A binder for this site on a Vibrionaceae transcriptional regulator had to fit a largely helical surface where aromatic and aliphatic side chains lie among charges of both signs. The chemical problem was to cover the nonpolar groups without burying a charge that had no partner. All structures and effects described here were computed, with each outcome decided by a prediction of the interface rather than an assay.

Target sequence: MTLDTWLVSISNWYEAKQYDQIETLETLLYSAPNSVWGPALTDDQSKAIACWLDGCLRVFEHTKYHNTKKAYQTLQYASAKLEVAAFNSAADIDIKDWCLKRLQHLTVLSLEFCNQQQDQSTWNKKAHSLIEMHVKLMASLSWNESLNSSNTPNLMSPH

Starting nanobody sequence: ELQLVESGGGLVQAGGSLTVSCAASGRLFRMYEVGWSRQAPGKERELVAGITVADSPTYADTVKGRFTISRDNAKNTLYLQMNSLKPEDTAMYYCAASEPFDLERRVDYWGQGTQVTVSG

In silico complex, binder last:
């Protein structure tokens, strides 16, 4: 599916205002073309990535109480796409920064979701994996900041 | 990160029209959820109109059919066209922006406001 065709389809879903049509939305989200995540920053790309992420969050909200497996899988799908985009050296810096900020928000959301589940033996394992991923991400960012800036990160006195 | 400056307020007679504008500075304006709120004297600030990252507008029932929200991403500008104005539309009008996809759904940035006064 081309970006233009995909944008028409997702826009029609929003304009229909039939937000309980989750299966249609899911099909569109998983058929999104690669250009949604860059590397080029365009007006259409910017709208597409925002619609895609909003759609992922709508699937999560719709399913989070009755289908926790799908709810979590949707968050993990979105996080994986954002991570690839955030660390794609060929992508526009503004896309990478946007994706990184949203990935951090999704990590917090995913951890909160894991902590809310009744089967803590299963969900604690998922939460631990998310924490390990977050630590690795933050370590990578601190290294890049040190290499790309004359300023040293001040973890003890950030003022 | 995003600064918002409103303009275009003023005095207008009931039944008249007015457009208020909000100039935004900062990166990726199109990727914020943006909107207008208003606060009449002695009342709480209320949402008037919003526009999502998918360019889908929403309106408060009290203004639906009379007000039109739009944005021009090339100019980093948000507009509110107000028609058929009533004295009860008299308020300070604030431009608002939210970082998208925050579960708290709060307004992250406010402008200083522009006064709209509708005389009857």
């Amino acid at each position: 599916m081309t970006l233009d065709t995909w944008l028409v389809s997702i826009s029609n879903w929003y304009e229909a205002k039939q937000y309980d049509q989750i299966e249609t939305l899911e099909t569109l989200l998983y058929s999104a073309p690669n250009s949604v995540w860059g590397p080029a920053l365009t007006d259409d790309q910017s709208k597409a990535i925002a619609c895609w992420l909003d759609g992922c969050l709508r699937v999560f909200e719709h399913t989070k109480y009755h289908n926790t497996k799908k709810a979590y899988q949707t968050l993990q799908y979105a996080s994986a796409k954002l991570e690839v985009a955030a660390f794609n050296s060929a992508a526009d810096i503004d896309i990478k920064d946007w994706c990184l900020k949203r990935l951090q928000h999704l990590t917090v959301l995913s951890l909160e979701f894991c902590n809310q589940q009744q089967d803590q033996s299963t969900w604690n394992k998922k939460a631990h994996s998310l924490i390990e991923m977050h630590v690795k991400l933050m370590a990578s960012l601190s290294w890049n900041e040190s290499l790309n800036s004359s300023n040293t990160p001040n973890l003890m006195s950030p003022h | 990160e995003l600064q918002l400056v409103e303009s275009g307020g003023g005095l207008v007679q009931a039944g008249g029209s007015l457009t208020v504008s909000c100039a935004a500075s900062g990166r990726l304006f199109r990727m914020y959820e943006v909107g207008w709120s208003r606060q009449a004297p002695g009342k709480e600030r209320e949402l008037v109109a919003g526009i999502t990252v998918a360019d889908s507008p929403t309106y408060a029932d009290t203004v639906k059919g009379r007000f039109t929200i739009s944005r021009d991403n090339a100019k980093n500008t948000l507009y509110l066209q107000m028609n058929s104005l009533k004295p009860e539309d008299t308020a300070m009008y604030y431009c608002a922006a939210s970082e998208p996809f925050d579960l708290e759904r709060r307004v992250d940035y406010w402008g200083q406001g522009t006064q709209v006064t509708v005389s009857g």

Residues are numbered sequentially along each chain, not by an antibody scheme, and belong to the binder unless marked as the target's. Each variant was made from and compared with the parent sequence, meaning the best design up to that point.

## Variant 1: R27H

In CDR1, R27 lay against target D94 and formed a salt bridge with it. The predicted grip of the R27H variant neither tightened nor loosened, and the parent sequence was retained. Histidine only grazed target D94, and the binder shifted, breaking the bridge from R30 to target D43. Neither ion pair therefore seemed indispensable.

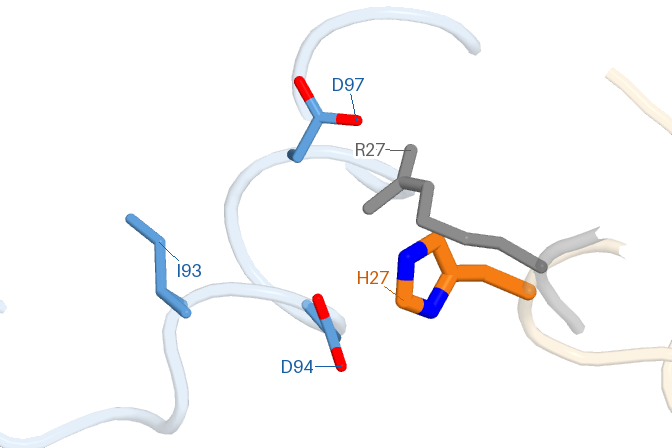
R27H is shown with the old side chain in gray, the new one in orange, and target I93, D94 and D97 in blue. Each close-up shows one of several predicted models, with close polar atoms joined by dashes; the text goes by what most predictions agree on, which may be fewer bonds.

## Variant 2: R30S

R30, also in CDR1, touched target S46 and paired with target D43. With R30S swapped in, the nanobody ended up a weaker predicted binder, and the mutation was dropped. Serine met target S46 and K47, while a shift drew L28 off target D94 and F101 off target D54 and W98. These distant losses may have mattered more than the missing charge.

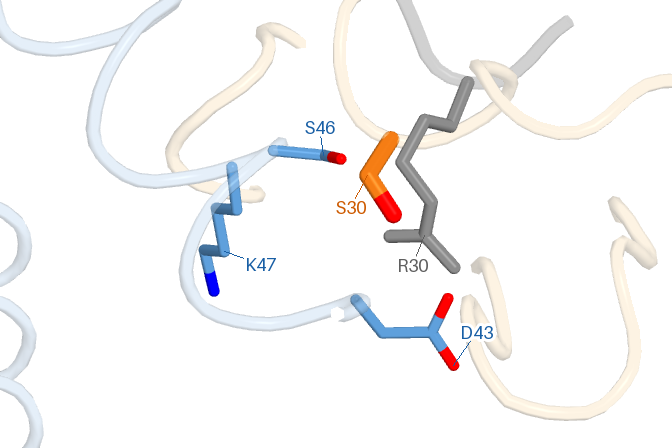
R30S is shown beside target D43, S46 and K47.

## Variant 3: D55K

D55 in CDR2 formed a salt bridge with target K47. For the binder carrying D55K, the modelled association was strongly disfavored relative to the parent sequence, which was kept. The variant could not be placed reliably on the target. Turning an attractive pair into two neighboring positive charges was the likely cause.

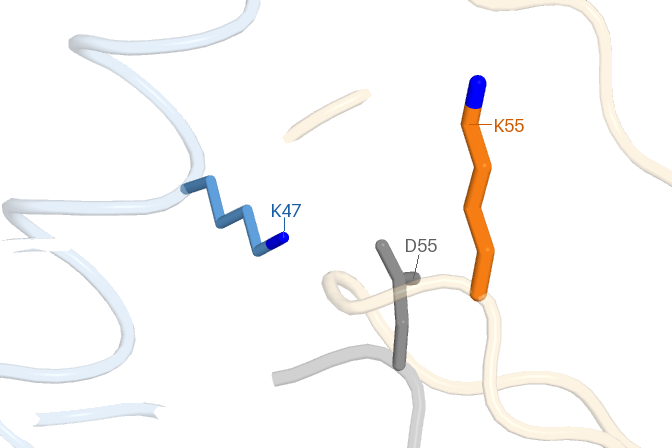
D55K is shown with target K47.

## Variant 4: A54F

The methyl group of A54 in CDR2 rested on target Y14 and C51. With A54F in place, predicted binding was far weaker than for the parent sequence, and alanine stayed. No dependable binding geometry emerged, possibly because a phenyl ring needed more room than this spot offered.

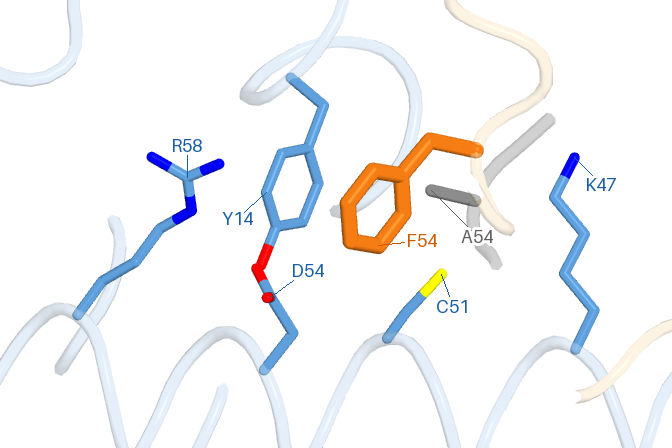
A54F is shown among target Y14, K47, C51, D54 and R58.

## Variant 5: R30S, E33A and E99D

In CDR1, R30 contacted target D43 and S46 and E33 had no steady partner, while E99 in CDR3 paired with target R102. The computed effect of R30S, E33A and E99D on binding was unfavorable, and none was kept. S30 made only glancing contacts, A33 had no steady ones, and D99 preserved the salt bridge. F101 lost target L53, W98 and R102 as the binder moved. R30S, already unfavorable alone, could have accounted for the decline, leaving the other mutations' effects unresolved.

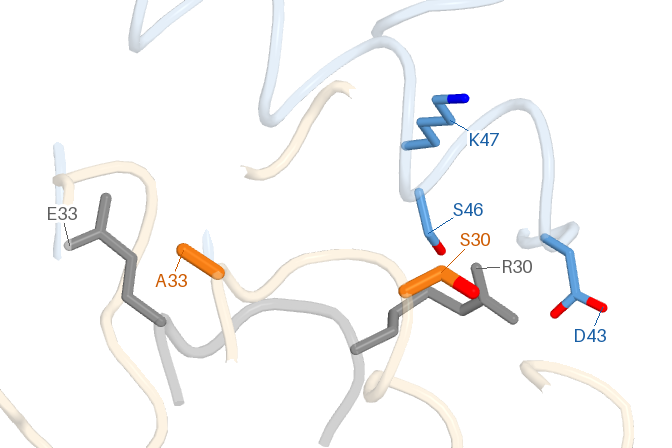
R30S and E33A are shown with target D43, S46 and K47.

## Variant 6: R30Y

R30Y put an aromatic ring in place of the arginine that met target D43 and S46. The mutant's predicted binding was greatly diminished, and the parent sequence stood. The complex was too uncertain to assign contacts, although a broad, rigid ring may have been hard to accommodate here.

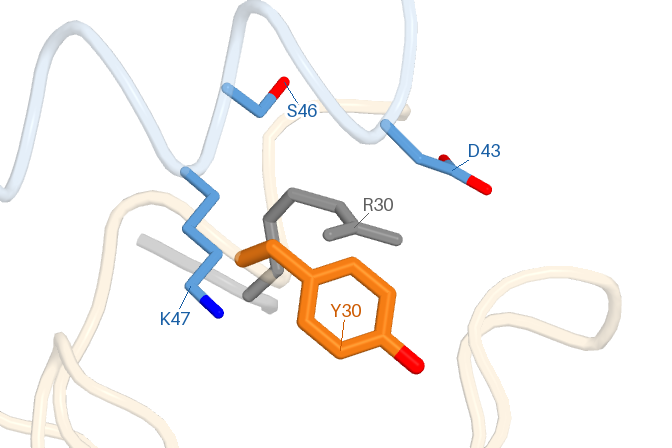
R30Y is shown near target D43, S46 and K47.

## Variant 7: A54F, P100E and F101H

A54 touched target Y14 and C51. In CDR3, P100 lay on target W98, and F101 sat among target L53, D54, L57, W98 and R102. The modelled grip of the variant combining A54F, P100E and F101H loosened, and it was set aside. Its position on the target was unresolved. Added bulk in CDR2 and added polarity in CDR3 were both plausible causes, but their shares could not be separated.

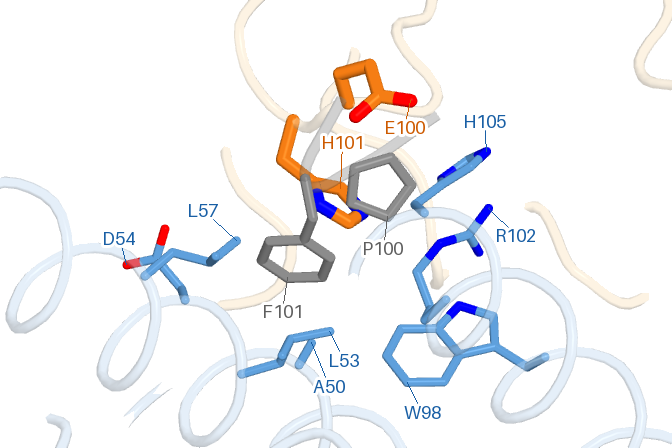
F101H and P100E are shown with the variant laid onto the earlier design's pose, near target L53, D54, L57, W98 and R102.

## Variant 8: R27L

R27L replaced the arginine paired with target D94 by a nonpolar side chain. The swap left a weaker predicted binder and was not carried forward. Leucine still lay against target D94 in a shifted complex, without the salt bridge. Since histidine had been tolerated, the penalty may have come from covering a carboxylate with a group unable to hydrogen bond.

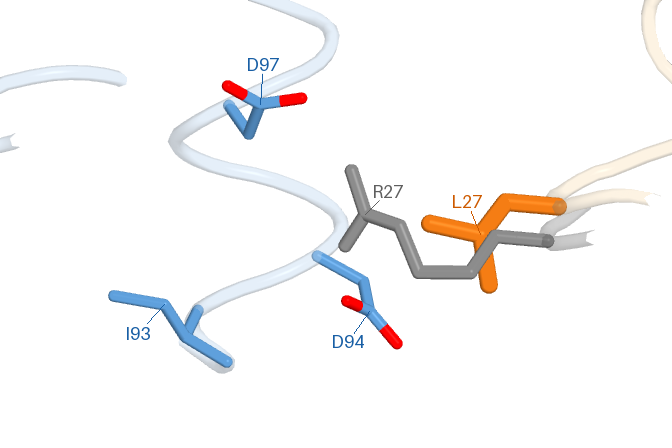
R27L is shown beside target I93, D94 and D97.

## Variant 9: F101L

F101L removed the CDR3 ring that contacted target L53, D54, L57, W98 and R102. For this binder, the computed association was favored over that of the parent sequence, which it replaced. Leucine kept target L53, L57 and R102 and reached target H105 and L106, while the binder shifted and V53 gained target C51. A smaller, branched hydrophobe may have fitted better among the target's leucines in this loop context.

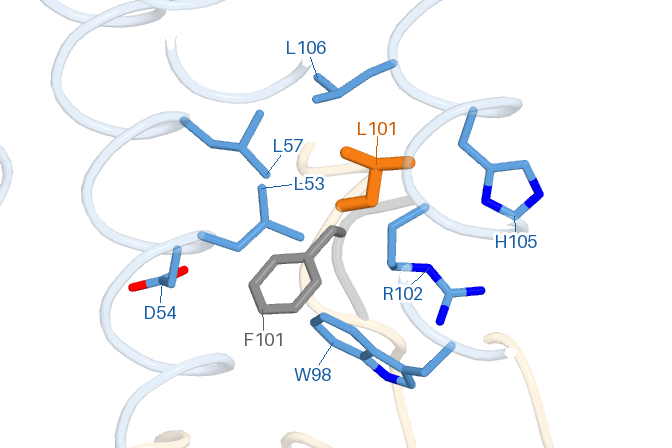
F101L is shown among target L53, D54, L57, W98, R102, H105 and L106.

## Variant 10: V53E

V53 in CDR2 was seated against target A50, C51 and D54. With V53E in place, binding was predicted to be much weaker than for the parent sequence, so valine remained. No trustworthy arrangement of the complex was obtained. Glutamate probably suffered both from burial against nonpolar residues and from repulsion by target D54.

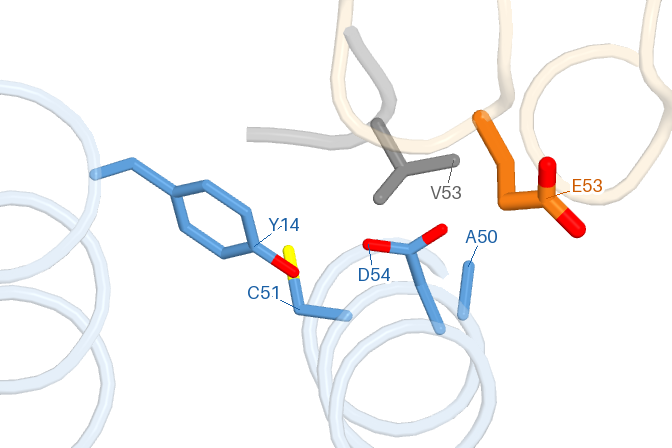
V53E is shown with target Y14, A50, C51 and D54.

## Variant 11: R30P, E99P and D102E

R30 now touched target S46 and the like-charged target K47. In CDR3, E99 paired with target R102, and D102 had no persistent contact. The predicted effect of R30P, E99P and D102E on binding was favorable, and all three entered the parent sequence.

P30 lay against target S46 and K47, P99 rested on target R102, and E102 brushed target H105. The binder resettled, bringing R27 into a salt bridge with target D92, Y32 onto target W98 and P100 onto target A50, while L101 left target L53, R102 and H105. Relief of charge repulsion and stiffening of the loops by proline were plausible contributions, but this variant isolated none of the mutations.

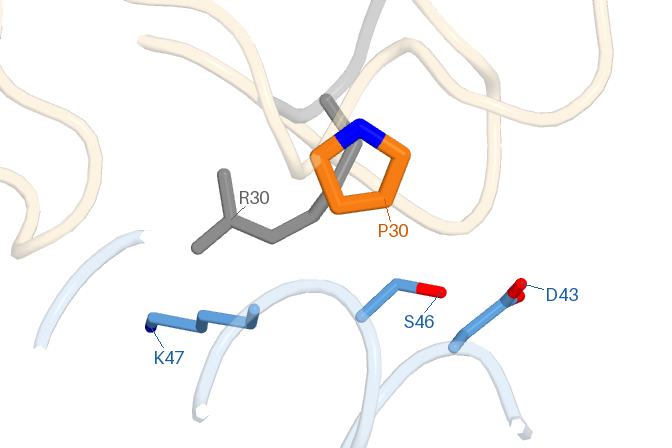
R30P is shown beside target D43, S46 and K47.

## Variant 12: L101F

L101F restored phenylalanine where leucine now touched target L57 and R58. The mutant's modelled binding was enhanced, and it became the parent sequence. F101 spanned target D54, L57, R58 and E61, with a backbone hydrogen bond to target D54, and M31 gained target A50. The preference at this position had reversed, probably because the intervening mutations had moved it toward a surface that a ring covered better.

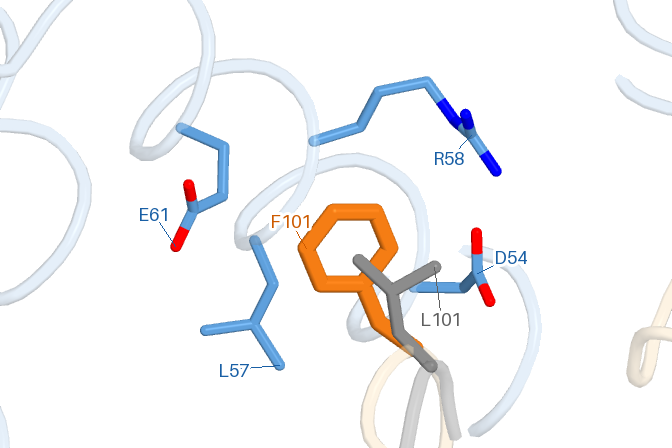
L101F is shown with target D54, L57, R58 and E61.

## Variant 13: E102D

E102D shortened the CDR3 side chain that now rested on target H105. The predicted grip of this variant loosened, and glutamate was retained. Aspartate had no steady contact and M31 left target A50, although R106 gained a hydrogen bond to target H105. With charge unchanged, reach appeared to matter, suggesting that D102E had contributed to the gain in variant 11.

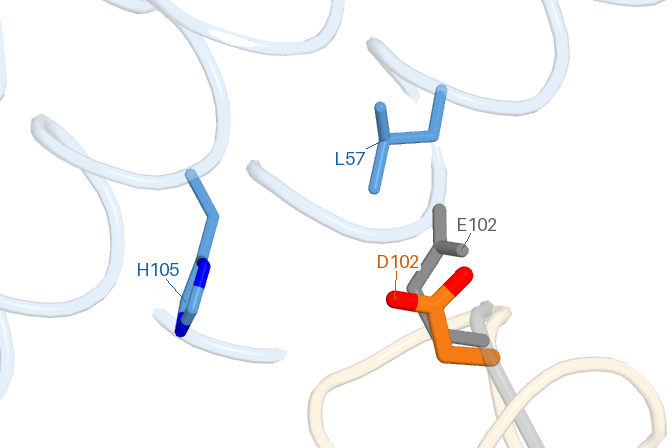
E102D is shown near target L57 and H105.

## Variant 14: F101G

F101G deleted the side chain lying across target D54, L57, R58 and E61. With glycine swapped in, the nanobody ended up a weaker computed binder, and phenylalanine stayed. The backbone hydrogen bond to target D54 survived, but the ring's contacts disappeared, as did that of M31 with target A50. Side-chain packing thus seemed to supply something the hydrogen bond alone could not.

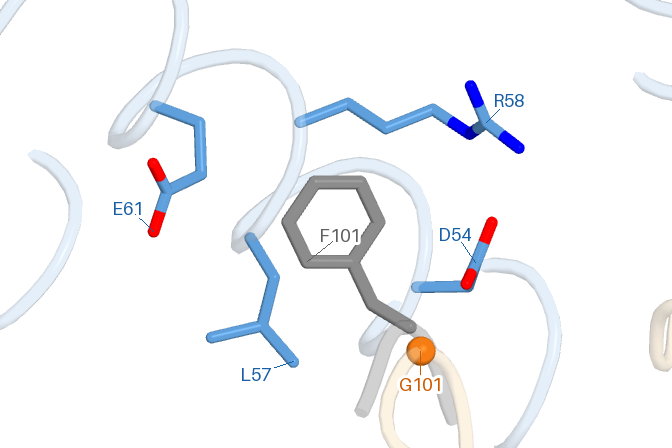
F101G is shown with target D54, L57, R58 and E61.

## Variant 15: R27K, A54L and R105W

R27 bridged target D92 and D94, A54 touched target Y14, and R105 in CDR3 paired with target E61. For the binder carrying R27K, A54L and R105W, predicted association was strongly disfavored, and the parent sequence was unchanged. K27 met target L41 and bridged only target D92, L54 contacted target S11, Y14 and C51, and W105 found no stable partner. The binder moved, separating Y32 from target W98 and V53 from target A50. Lost ion pairs and crowding in CDR2 may both have contributed, though no single mutation could be blamed.

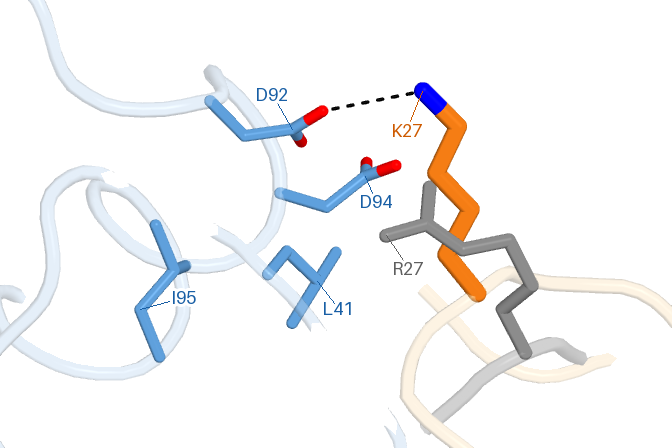
R27K is shown among target L41, D92, D94 and I95.

## Variant 16: E102Y

E102Y exchanged the glutamate against target H105 for a neutral aromatic residue. With it in place, modelled binding was about the same as for the parent sequence, which was kept. Tyrosine maintained the contact with target H105 and added target L57, while CDR1 gained some contacts and lost another. This was consistent with reach mattering more than negative charge.

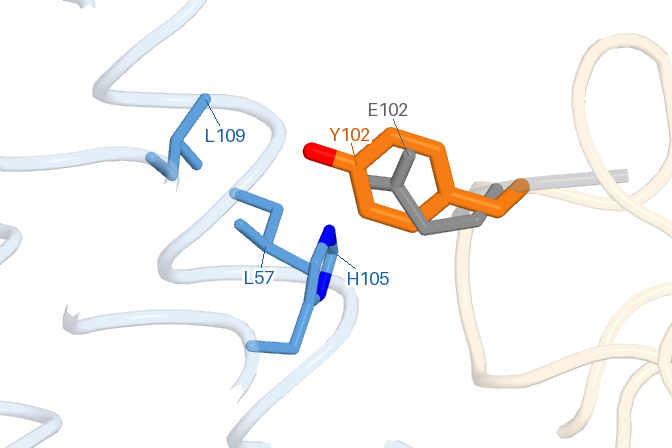
E102Y is shown beside target L57, H105 and L109.

## Variant 17: R106N

R106 in CDR3 lay close to another positive charge, target R102. The computed effect of R106N on binding was unfavorable, and arginine was retained. Asparagine only skimmed target H105, and M31 lost target A50. The contacts did not clearly explain why removing an apparent repulsion was costly.

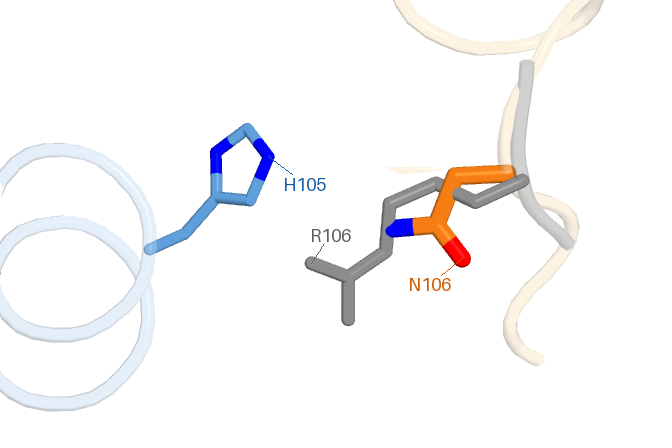
R106N is shown with target H105.

## Final design and preferences of the site

The best design overall was variant 12, which was predicted to bind far better than the starting nanobody. It differed from the start by R30P, E99P and D102E, position 101 having returned to phenylalanine, and its interface was modelled with confidence.

Final sequence: ELQLVESGGGLVQAGGSLTVSCAASGRLFPMYEVGWSRQAPGKERELVAGITVADSPTYADTVKGRFTISRDNAKNTLYLQMNSLKPEDTAMYYCAASPPFELERRVDYWGQGTQVTVSG

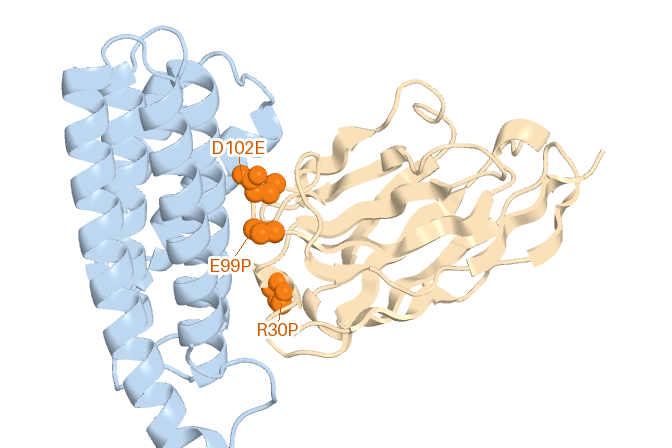
The final complex is shown with the target in pale blue, the binder in pale orange, and side chains that differ from the start as orange spheres.

The predictions favored a nonpolar center, with L28, M31, Y32 and P100 gathered around target W98 and V53 against target A50 and C51, although of these only V53 was varied alone. Position 101 needed a substantial hydrophobic side chain near target L57, with phenylalanine preferred in the final loop and leucine in the earlier one. Position 102 did best with a side chain long enough to reach target H105, either glutamate or tyrosine. Prolines at 30 and 99 belonged to the favored combination, but their separate contributions were unknown.

Around this center, the favored design matched charges: D55 with target K47, R27 with target D92 and D94, R105 with target E61, and D108 with target R102. Histidine was tolerated at 27 in the starting context, and arginine was preferred to asparagine at 106 despite the like charge nearby. The predictions weighed most heavily against lysine at 55, glutamate at 53, and aromatic bulk at 54 or 30, and also disfavored leucine at 27, serine at 30, glycine at 101 and aspartate at 102.